# Minibinder variants against a sigma-70 region 4 domain protein

The target is an RNA polymerase sigma-70 region 4 domain-containing protein from Desulfosporosinus.

Target sequence: MYDNNKIINAMEKCLNNSERTIFKARHGIESVPMTLEQLCSHFNISRDVLKSIESKVLRYLEQEEN

Starting binder sequence: MSFLEGLSPEEAIAKLKFILEENVKSEKARKAFDIALKKGIKSGIKFFKMYIEFNNFGPFDKVIAYLLLEKLEEELKKESQ

Predicted structure:
């Protein structure tokens, strides 16, 4: 159901610039993926911030299916 | 640029290993996946699906993992043709 293009589009449509930077770094989009520990340290964010960002992407993807 | 397109089977497996290590903090799980893969890609796919079902993978990580597993299944079908 989902594919690469849908995920990239969702990221671009529903995230702001800083959220996209975090999302790309976590999942290795155009870079080597960071572990959760590395990500939180590098961006000085909590794990809940990443979970919120990923939830936005998932919500967008689910909305597109309906 | 694509992060899930144009991957070789080896690249897909590497990404699956990364996801496994991040969601199941267990050397035992990693070694078991390696053993399953030595039996064949089909065994590795079955193993990974089992771990998703019995562990609390992040919801987005599950989406990525299933897409990578689907890619490996497609490669197996090509080899059987």

All structures and binding outcomes here are computational predictions, not measurements.

## 1. Phe3→Lys/Ile64→Val

Under the Phe3→Lys/Ile64→Val variant, interaction with the target is predicted to be strongly disfavoured relative to the starting design. Binder Phe3, in the N-terminal loop, originally rests against target Ile7 and Ile29, while binder Ile64, in helix 4, grazes Ile7. The variant cannot be placed reliably on the target. A charge may sit poorly beside these isoleucines, but the two substitutions cannot be separated. The starting sequence remains the working design.

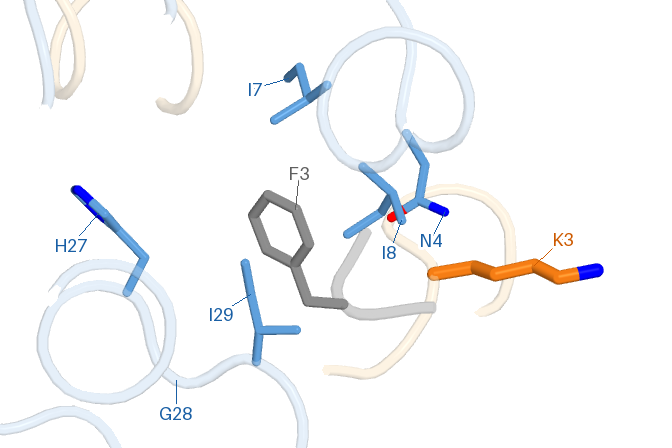
Phe3→Lys overlaid on the earlier pose near target Ile7 and Ile29, with the old side chain gray, the new one orange and target residues blue. Dashes in these pictures mark polar contacts in a single prediction; the discussion ignores those that don't recur across predictions.

## 2. Ser2→Lys/Phe60→Arg

Ser2→Lys/Phe60→Arg in the binder, compared with the working design, produces much looser predicted binding. Binder Ser2 has no persistent partner, whereas Phe60, in helix 4, occupies a largely nonpolar pocket formed by target Ile7, Phe23, His27, Glu54 and Leu58. No dependable binding mode emerges for the variant. Burying arginine's charge is the likelier cause, and neither substitution is kept.

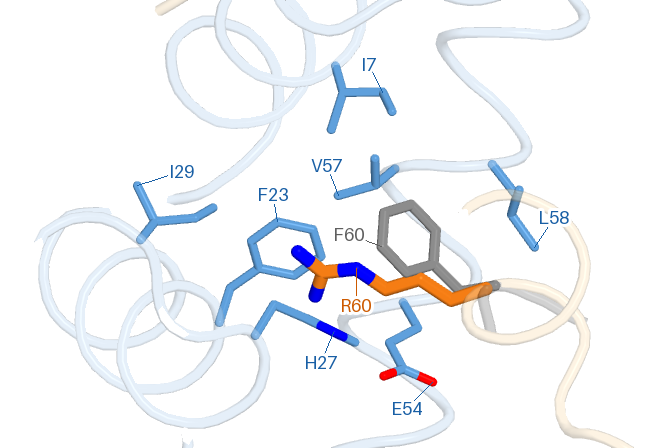
Phe60→Arg overlaid on the earlier pose among target Phe23, His27, Glu54 and Leu58.

## 3. Phe18→Tyr

Provided Phe18→Tyr is present, the binder's hold on the target is expected to loosen. Binder Phe18, in helix 1, lies against Pro33 and Thr35 of a target loop, and tyrosine keeps only Thr35. Binder Glu22 also stops nestling against target Arg26, and binder Lys25 approaches the similarly charged target Arg47. The added hydroxyl may prevent the ring from seating well, so Phe18 stays.

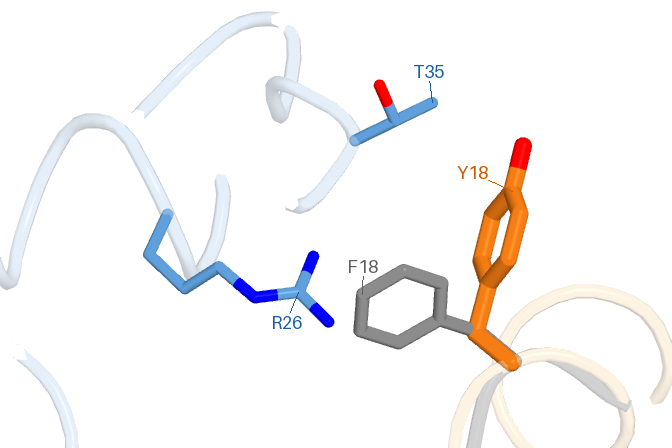
Phe18→Tyr near target Arg26 and Thr35, with the earlier binder overlaid on the new pose.

## 4. Phe3→Gly/Glu70→Asp

Under the Phe3→Gly/Glu70→Asp variant, interaction with the target is predicted to be favoured. Binder Gly3 gives up the ring's packing with target Ile7 and Ile29 and only skims that region. Asp70, in helix 4, brushes target Met1, where glutamate had no lasting contact. Some packing by binder Leu4, Glu22 and Leu67 disappears, but hydrogen bonds form from the binder's Ser2 backbone to target Asn4 and from binder Lys15 to the target's Gly28 backbone. Glycine may let the loop settle closer, although its effect is not isolated. Both substitutions enter the working design.

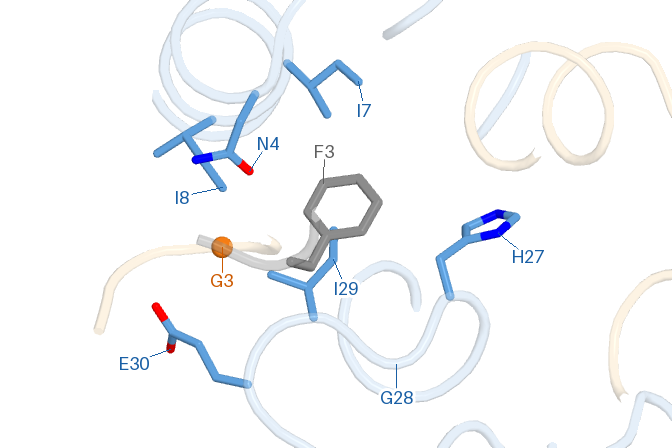
Phe3→Gly near target Asn4, Ile7, Ile29 and Glu30.

## 5. Phe18→Val

Phe18→Val in the binder, compared with the working design, produces far looser predicted binding. The phenyl ring now covers target Pro33, Met34 and Thr35, whereas valine merely grazes target Arg26. The newly gained hydrogen bonds of binder Ser2 and Lys15 are also lost. Valine is nonpolar but probably too short to reach across this loop, and it is not adopted.

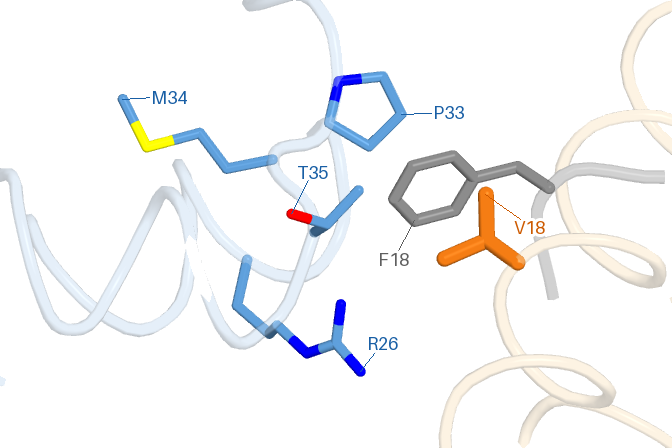
Phe18→Val beside target Arg26, Pro33, Met34 and Thr35.

## 6. Phe60→Met

Provided Phe60→Met is present, the binder's hold on the target is expected to tighten. Methionine preserves the contacts with target Phe23, His27, Glu54, Val57 and Leu58, while giving up Ile7 and Leu61. Elsewhere, binder Met1 meets target Ile8 and binder Ser2 hydrogen bonds to target Glu30. A flexible nonpolar chain may follow the pocket's shape better than a rigid ring, even while touching less of it. Met60 is carried forward.

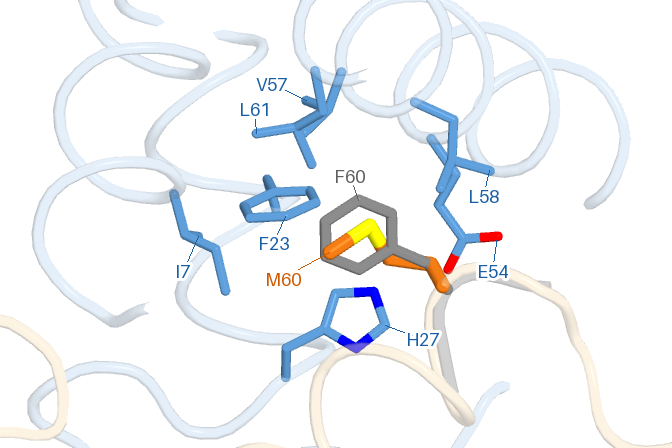
Phe60→Met among target Phe23, His27, Glu54, Val57 and Leu58.

## 7. Ser2→Lys

Under the Ser2→Lys variant, interaction with the target is predicted to be favoured. Binder Ser2 has a backbone hydrogen bond to target Asn4 and both bonds to and leans against target Glu30. Lys2 engages both through backbone hydrogen bonds, while binder Glu5 loses its packing with Asn4. Positive charge near Glu30 may help, though no salt bridge appears. Lys2 joins the working design, and its benefit here points to Arg60 as the liability in variant 2.

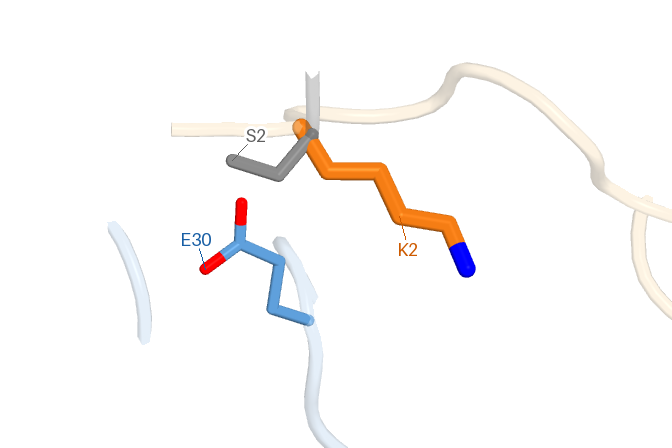
Ser2→Lys beside target Glu30.

## 8. Leu4→Tyr/Ala12→Leu

Leu4→Tyr/Ala12→Leu in the binder, compared with the working design, produces tighter predicted binding. Like leucine, Tyr4 in the binder's loop rests on target Ile29 and makes a backbone hydrogen bond to target Asn4, but it adds a hydrogen bond to the backbone of target His27. Binder Glu5 regains its packing with Asn4. Position 12, in helix 1, stays clear of the target. Tyrosine's combination of ring and hydroxyl is a plausible explanation, though Leu12 could contribute through the fold. Both are retained.

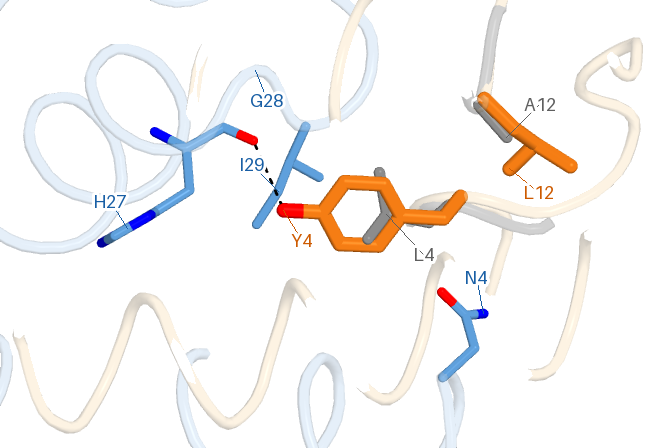
Leu4→Tyr/Ala12→Leu, with target Asn4, His27, Gly28 and Ile29.

## 9. Glu5→Leu/Met60→Arg

Provided Glu5→Leu/Met60→Arg is present, the binder's hold on the target is expected to loosen sharply. In the working design, the binder's loop residue Glu5 touches and hydrogen bonds to target Asn4, and Met60 fills the pocket by target Phe23. The variant yields no trustworthy arrangement and is dropped. Arg60 again accompanies a large loss, although removing the polar side chain at position 5 may add to it.

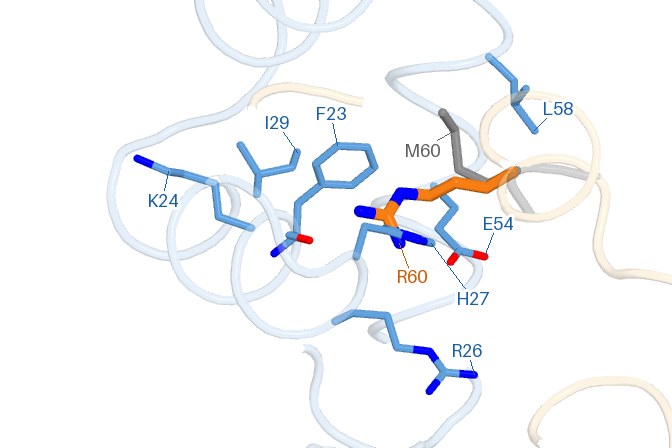
Met60→Arg overlaid on the earlier pose near target Phe23, His27, Glu54 and Leu58.

## 10. Met60→Tyr

Under the Met60→Tyr variant, interaction with the target is predicted to be strongly disfavoured. Methionine's fit among target Phe23, His27, Glu54, Val57 and Leu58 gives way to an uncertain placement of the whole binder. Because phenylalanine was accommodated here earlier, the hydroxyl is the probable obstacle, through either extra length or buried polarity. Met60 remains.

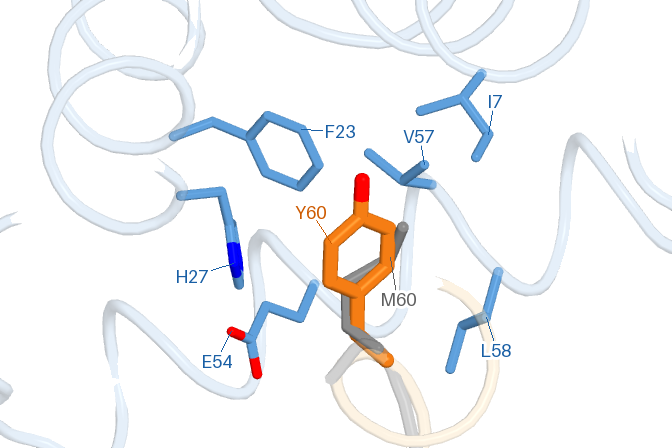
Met60→Tyr with target Phe23, His27, Glu54, Val57 and Leu58.

## 11. Phe18→Arg/Val24→Ala

Phe18→Arg/Val24→Ala in the binder, compared with the working design, produces much looser predicted binding. Arg18 touches target Pro33 and hydrogen bonds to its backbone, but abandons Met34 and Thr35. Binder position 24, in a loop, has no stable partner before or after. The new bond seemingly cannot replace the ring's broad nonpolar contact, although Ala24 may also matter. The pair is discarded.

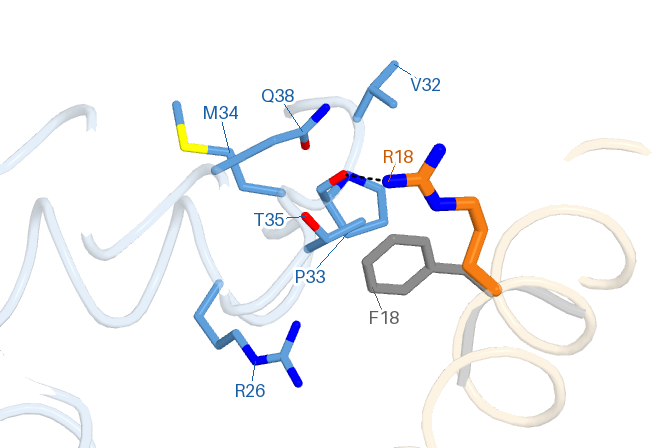
Phe18→Arg beside target Pro33, Met34 and Thr35.

## 12. Gly3→Phe

Provided Gly3→Phe is present, the binder's hold on the target is expected to loosen greatly. Binder Gly3 makes a backbone hydrogen bond to target Glu30. The restored phenylalanine instead bonds through its backbone to target Asn4 and lies against Asn4, Ile7, Ile8, Met11 and Ile29. However, binder Lys2 and Tyr4 lose their backbone bonds to Asn4, and Glu5 its packing there. The ring appears to gain contacts at its neighbours' expense, so Gly3 stays.

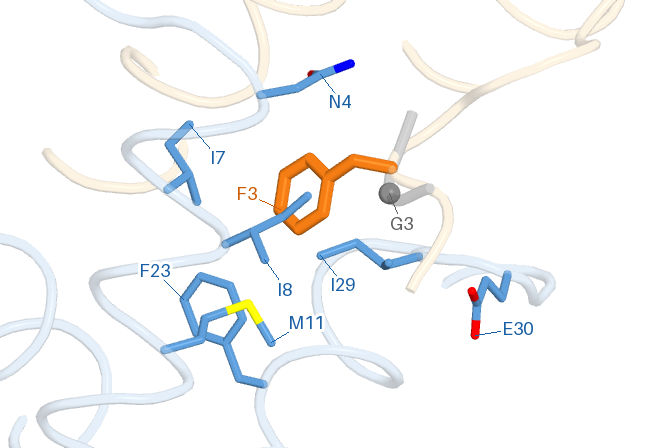
Gly3→Phe among target Asn4, Ile7, Ile8, Met11 and Ile29.

## 13. Leu67→Arg

Under the Leu67→Arg variant, interaction with the target is predicted to be strongly disfavoured. Binder Leu67, in helix 4, sits against target Asp3, Asn4 and Ile7, whereas arginine reaches only target Met1. The binder repositions, picking up target Arg47 and Lys51 but losing the backbone hydrogen bonds of its residues 2 to 4. A long, charged chain probably fits poorly where leucine helps to seat the helix. Leu67 is retained.

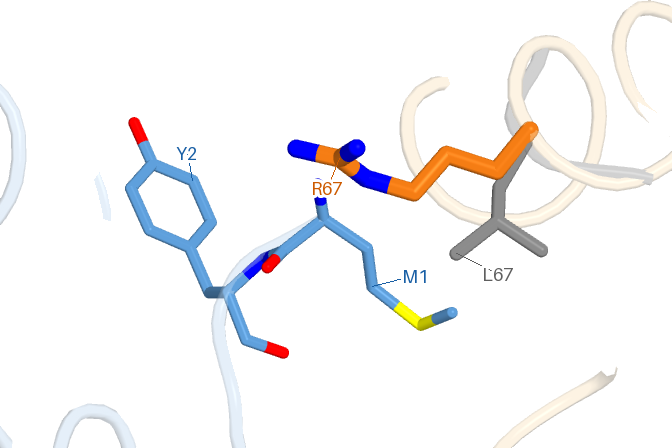
Leu67→Arg near target Met1 and Tyr2, with the earlier binder overlaid on the new pose.

## 14. Glu22→Lys

Glu22→Lys in the binder, compared with the working design, produces looser predicted binding. Glu22, in helix 1, forms a salt bridge with target Arg26, hydrogen bonds to the backbone of target Leu36, and rests against Arg26 and Thr35. Lysine still touches Arg26 but loses the other interactions and sets positive charge beside positive charge. This reversal likely accounts for the decline, and Glu22 stays.

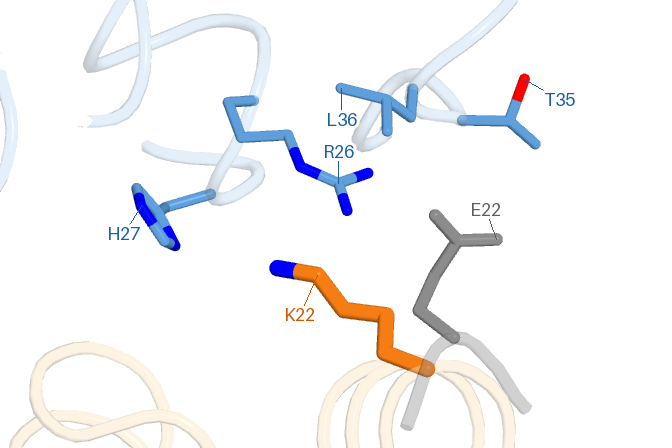
Glu22→Lys near target Arg26, Thr35 and Leu36.

## 15. Phe18→His/Asp61→Asn

Provided Phe18→His/Asp61→Asn is present, the binder's hold on the target is expected to loosen markedly. Binder His18 keeps the contacts with target Pro33, Met34 and Thr35 and adds a hydrogen bond to the Met34 backbone. Asn61, in helix 4, removes a negative charge near target Glu54 and only brushes target His27. These contacts do not explain the outcome, though binder Glu22, Val63 and Leu67 each lose some packing. Histidine may be too polar for its site, but neither substitution is isolated, and neither is kept.

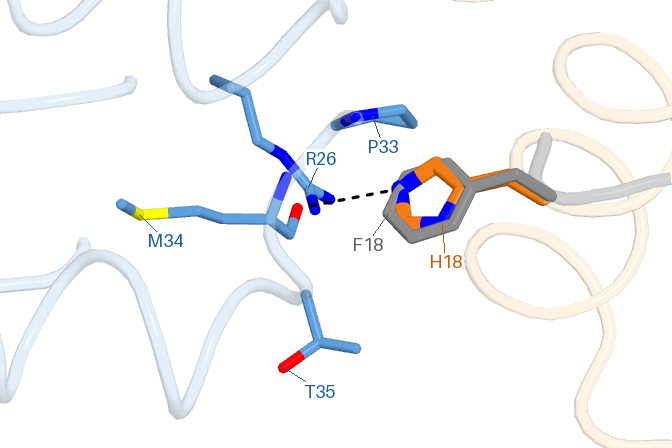
Phe18→His beside target Pro33, Met34 and Thr35.

## 16. Met1→Ala

Under the Met1→Ala variant, interaction with the target is predicted to be essentially unaffected. The binder's terminal methionine only skims target Asn4, Asn5, Ile8 and Glu12, and alanine has a similarly faint contact with target Glu30. Binder Val63 loses target Ile7 without evident cost. The first side chain seems to contribute little, and the working design is unchanged.

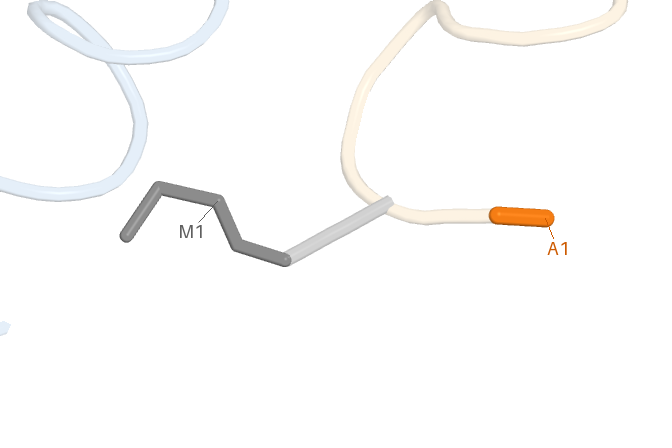
Met1→Ala, with the earlier binder overlaid on the new pose and no target residue near enough to draw.

## 17. Gly3→Val

Gly3→Val in the binder, compared with the working design, produces far looser predicted binding. Valine trades glycine's backbone hydrogen bond with target Glu30 for one with target Asn4, and presses against Asn4, Ile8 and Ile29. As with phenylalanine, binder Lys2, Tyr4 and Glu5 all lose interactions with Asn4. Even a modest side chain therefore seems to push the loop out of register, and Gly3 is kept.

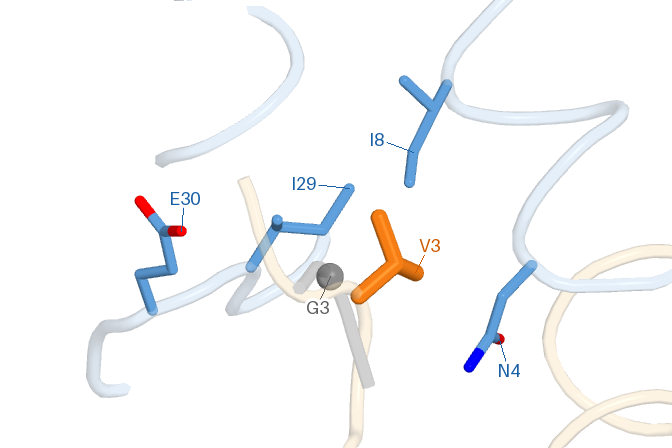
Gly3→Val among target Asn4, Ile8, Ile29 and Glu30.

## 18. Met1→Ser/Lys2→His

Provided Met1→Ser/Lys2→His is present, the binder's hold on the target is expected to stay about the same. Binder Ser1 gives up methionine's glancing contacts. His2 no longer leans on target Glu30 but preserves the backbone hydrogen bond to target Asn4, suggesting that this bond matters more than lysine specifically. The working design keeps Met1 and Lys2.

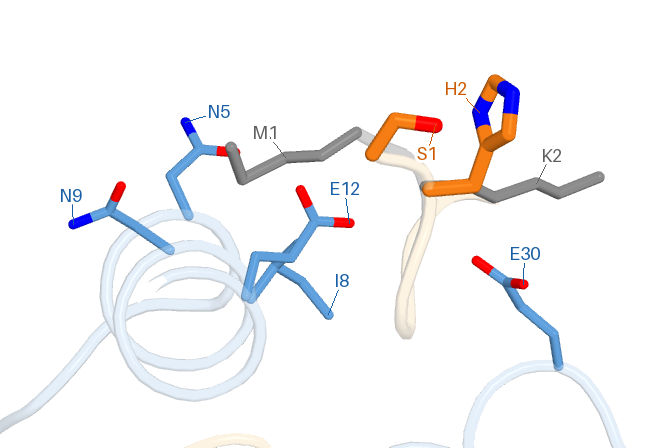
Met1→Ser/Lys2→His, with target Asn5, Ile8, Glu12 and Glu30.

## 19. Tyr66→Leu

Under the Tyr66→Leu variant, interaction with the target is predicted to be largely unaffected. Binder Tyr66, in helix 4, lies against target Met1, while leucine finds no regular partner. This contact with the very end of the target chain appears dispensable. With nothing gained, Tyr66 remains.

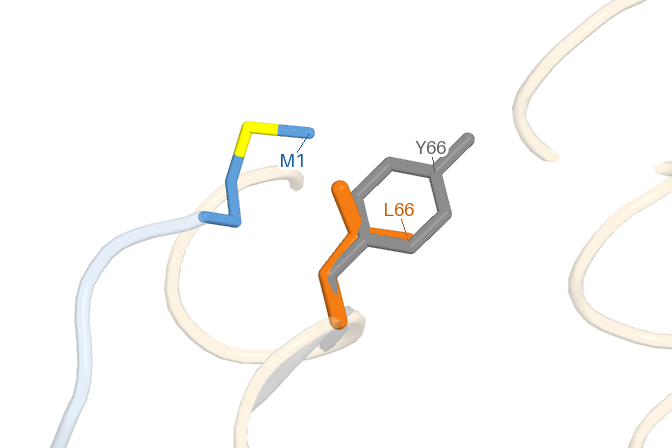
Tyr66→Leu near target Met1.

## Final design and target preferences

The best design overall is variant 8, which carries Ser2→Lys/Phe3→Gly/Leu4→Tyr/Ala12→Leu/Phe60→Met/Glu70→Asp. Its interface is modelled with confidence, and it is predicted to bind far better than the starting design.

Final binder sequence: MKGYEGLSPEELIAKLKFILEENVKSEKARKAFDIALKKGIKSGIKFFKMYIEFNNFGPMDKVIAYLLLDKLEEELKKESQ

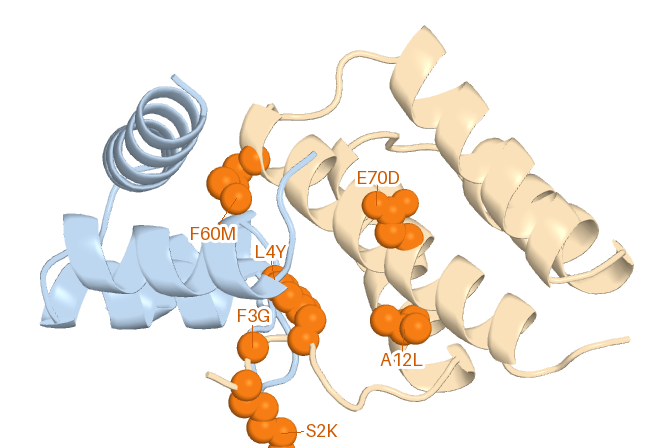
The final complex, with the target pale blue, the binder pale orange and side chains that differ from the start shown as orange spheres.

In the binder's N-terminal loop, the predictions favour a backbone free to hydrogen bond with target Asn4 and Glu30. That means glycine at position 3, where larger side chains add packing but displace their neighbours. Lysine suits position 2, with histidine apparently tolerated, and the favoured Tyr4 spans target Ile29 and the His27 backbone.

On helix 1, they favour phenylalanine at position 18 over the target's Pro33–Thr35 loop, since every variant with a shorter or more polar residue there fares worse. Position 22 calls for an acidic side chain facing target Arg26, while binder Lys15 supplies hydrogen bonds to the backbone of target Gly28 and Ser31.

On helix 4, they favour a flexible nonpolar residue at position 60, with methionine the best of those tried in the pocket of target Phe23, His27, Val57 and Leu58, and leucine at position 67 beside target Ile7. Binder positions 1 and 66 appear permissive. The changes to avoid are added bulk at position 3, loss of the phenyl side chain at 18, positive charge at 22, 60 or 67, and tyrosine at 18 or 60.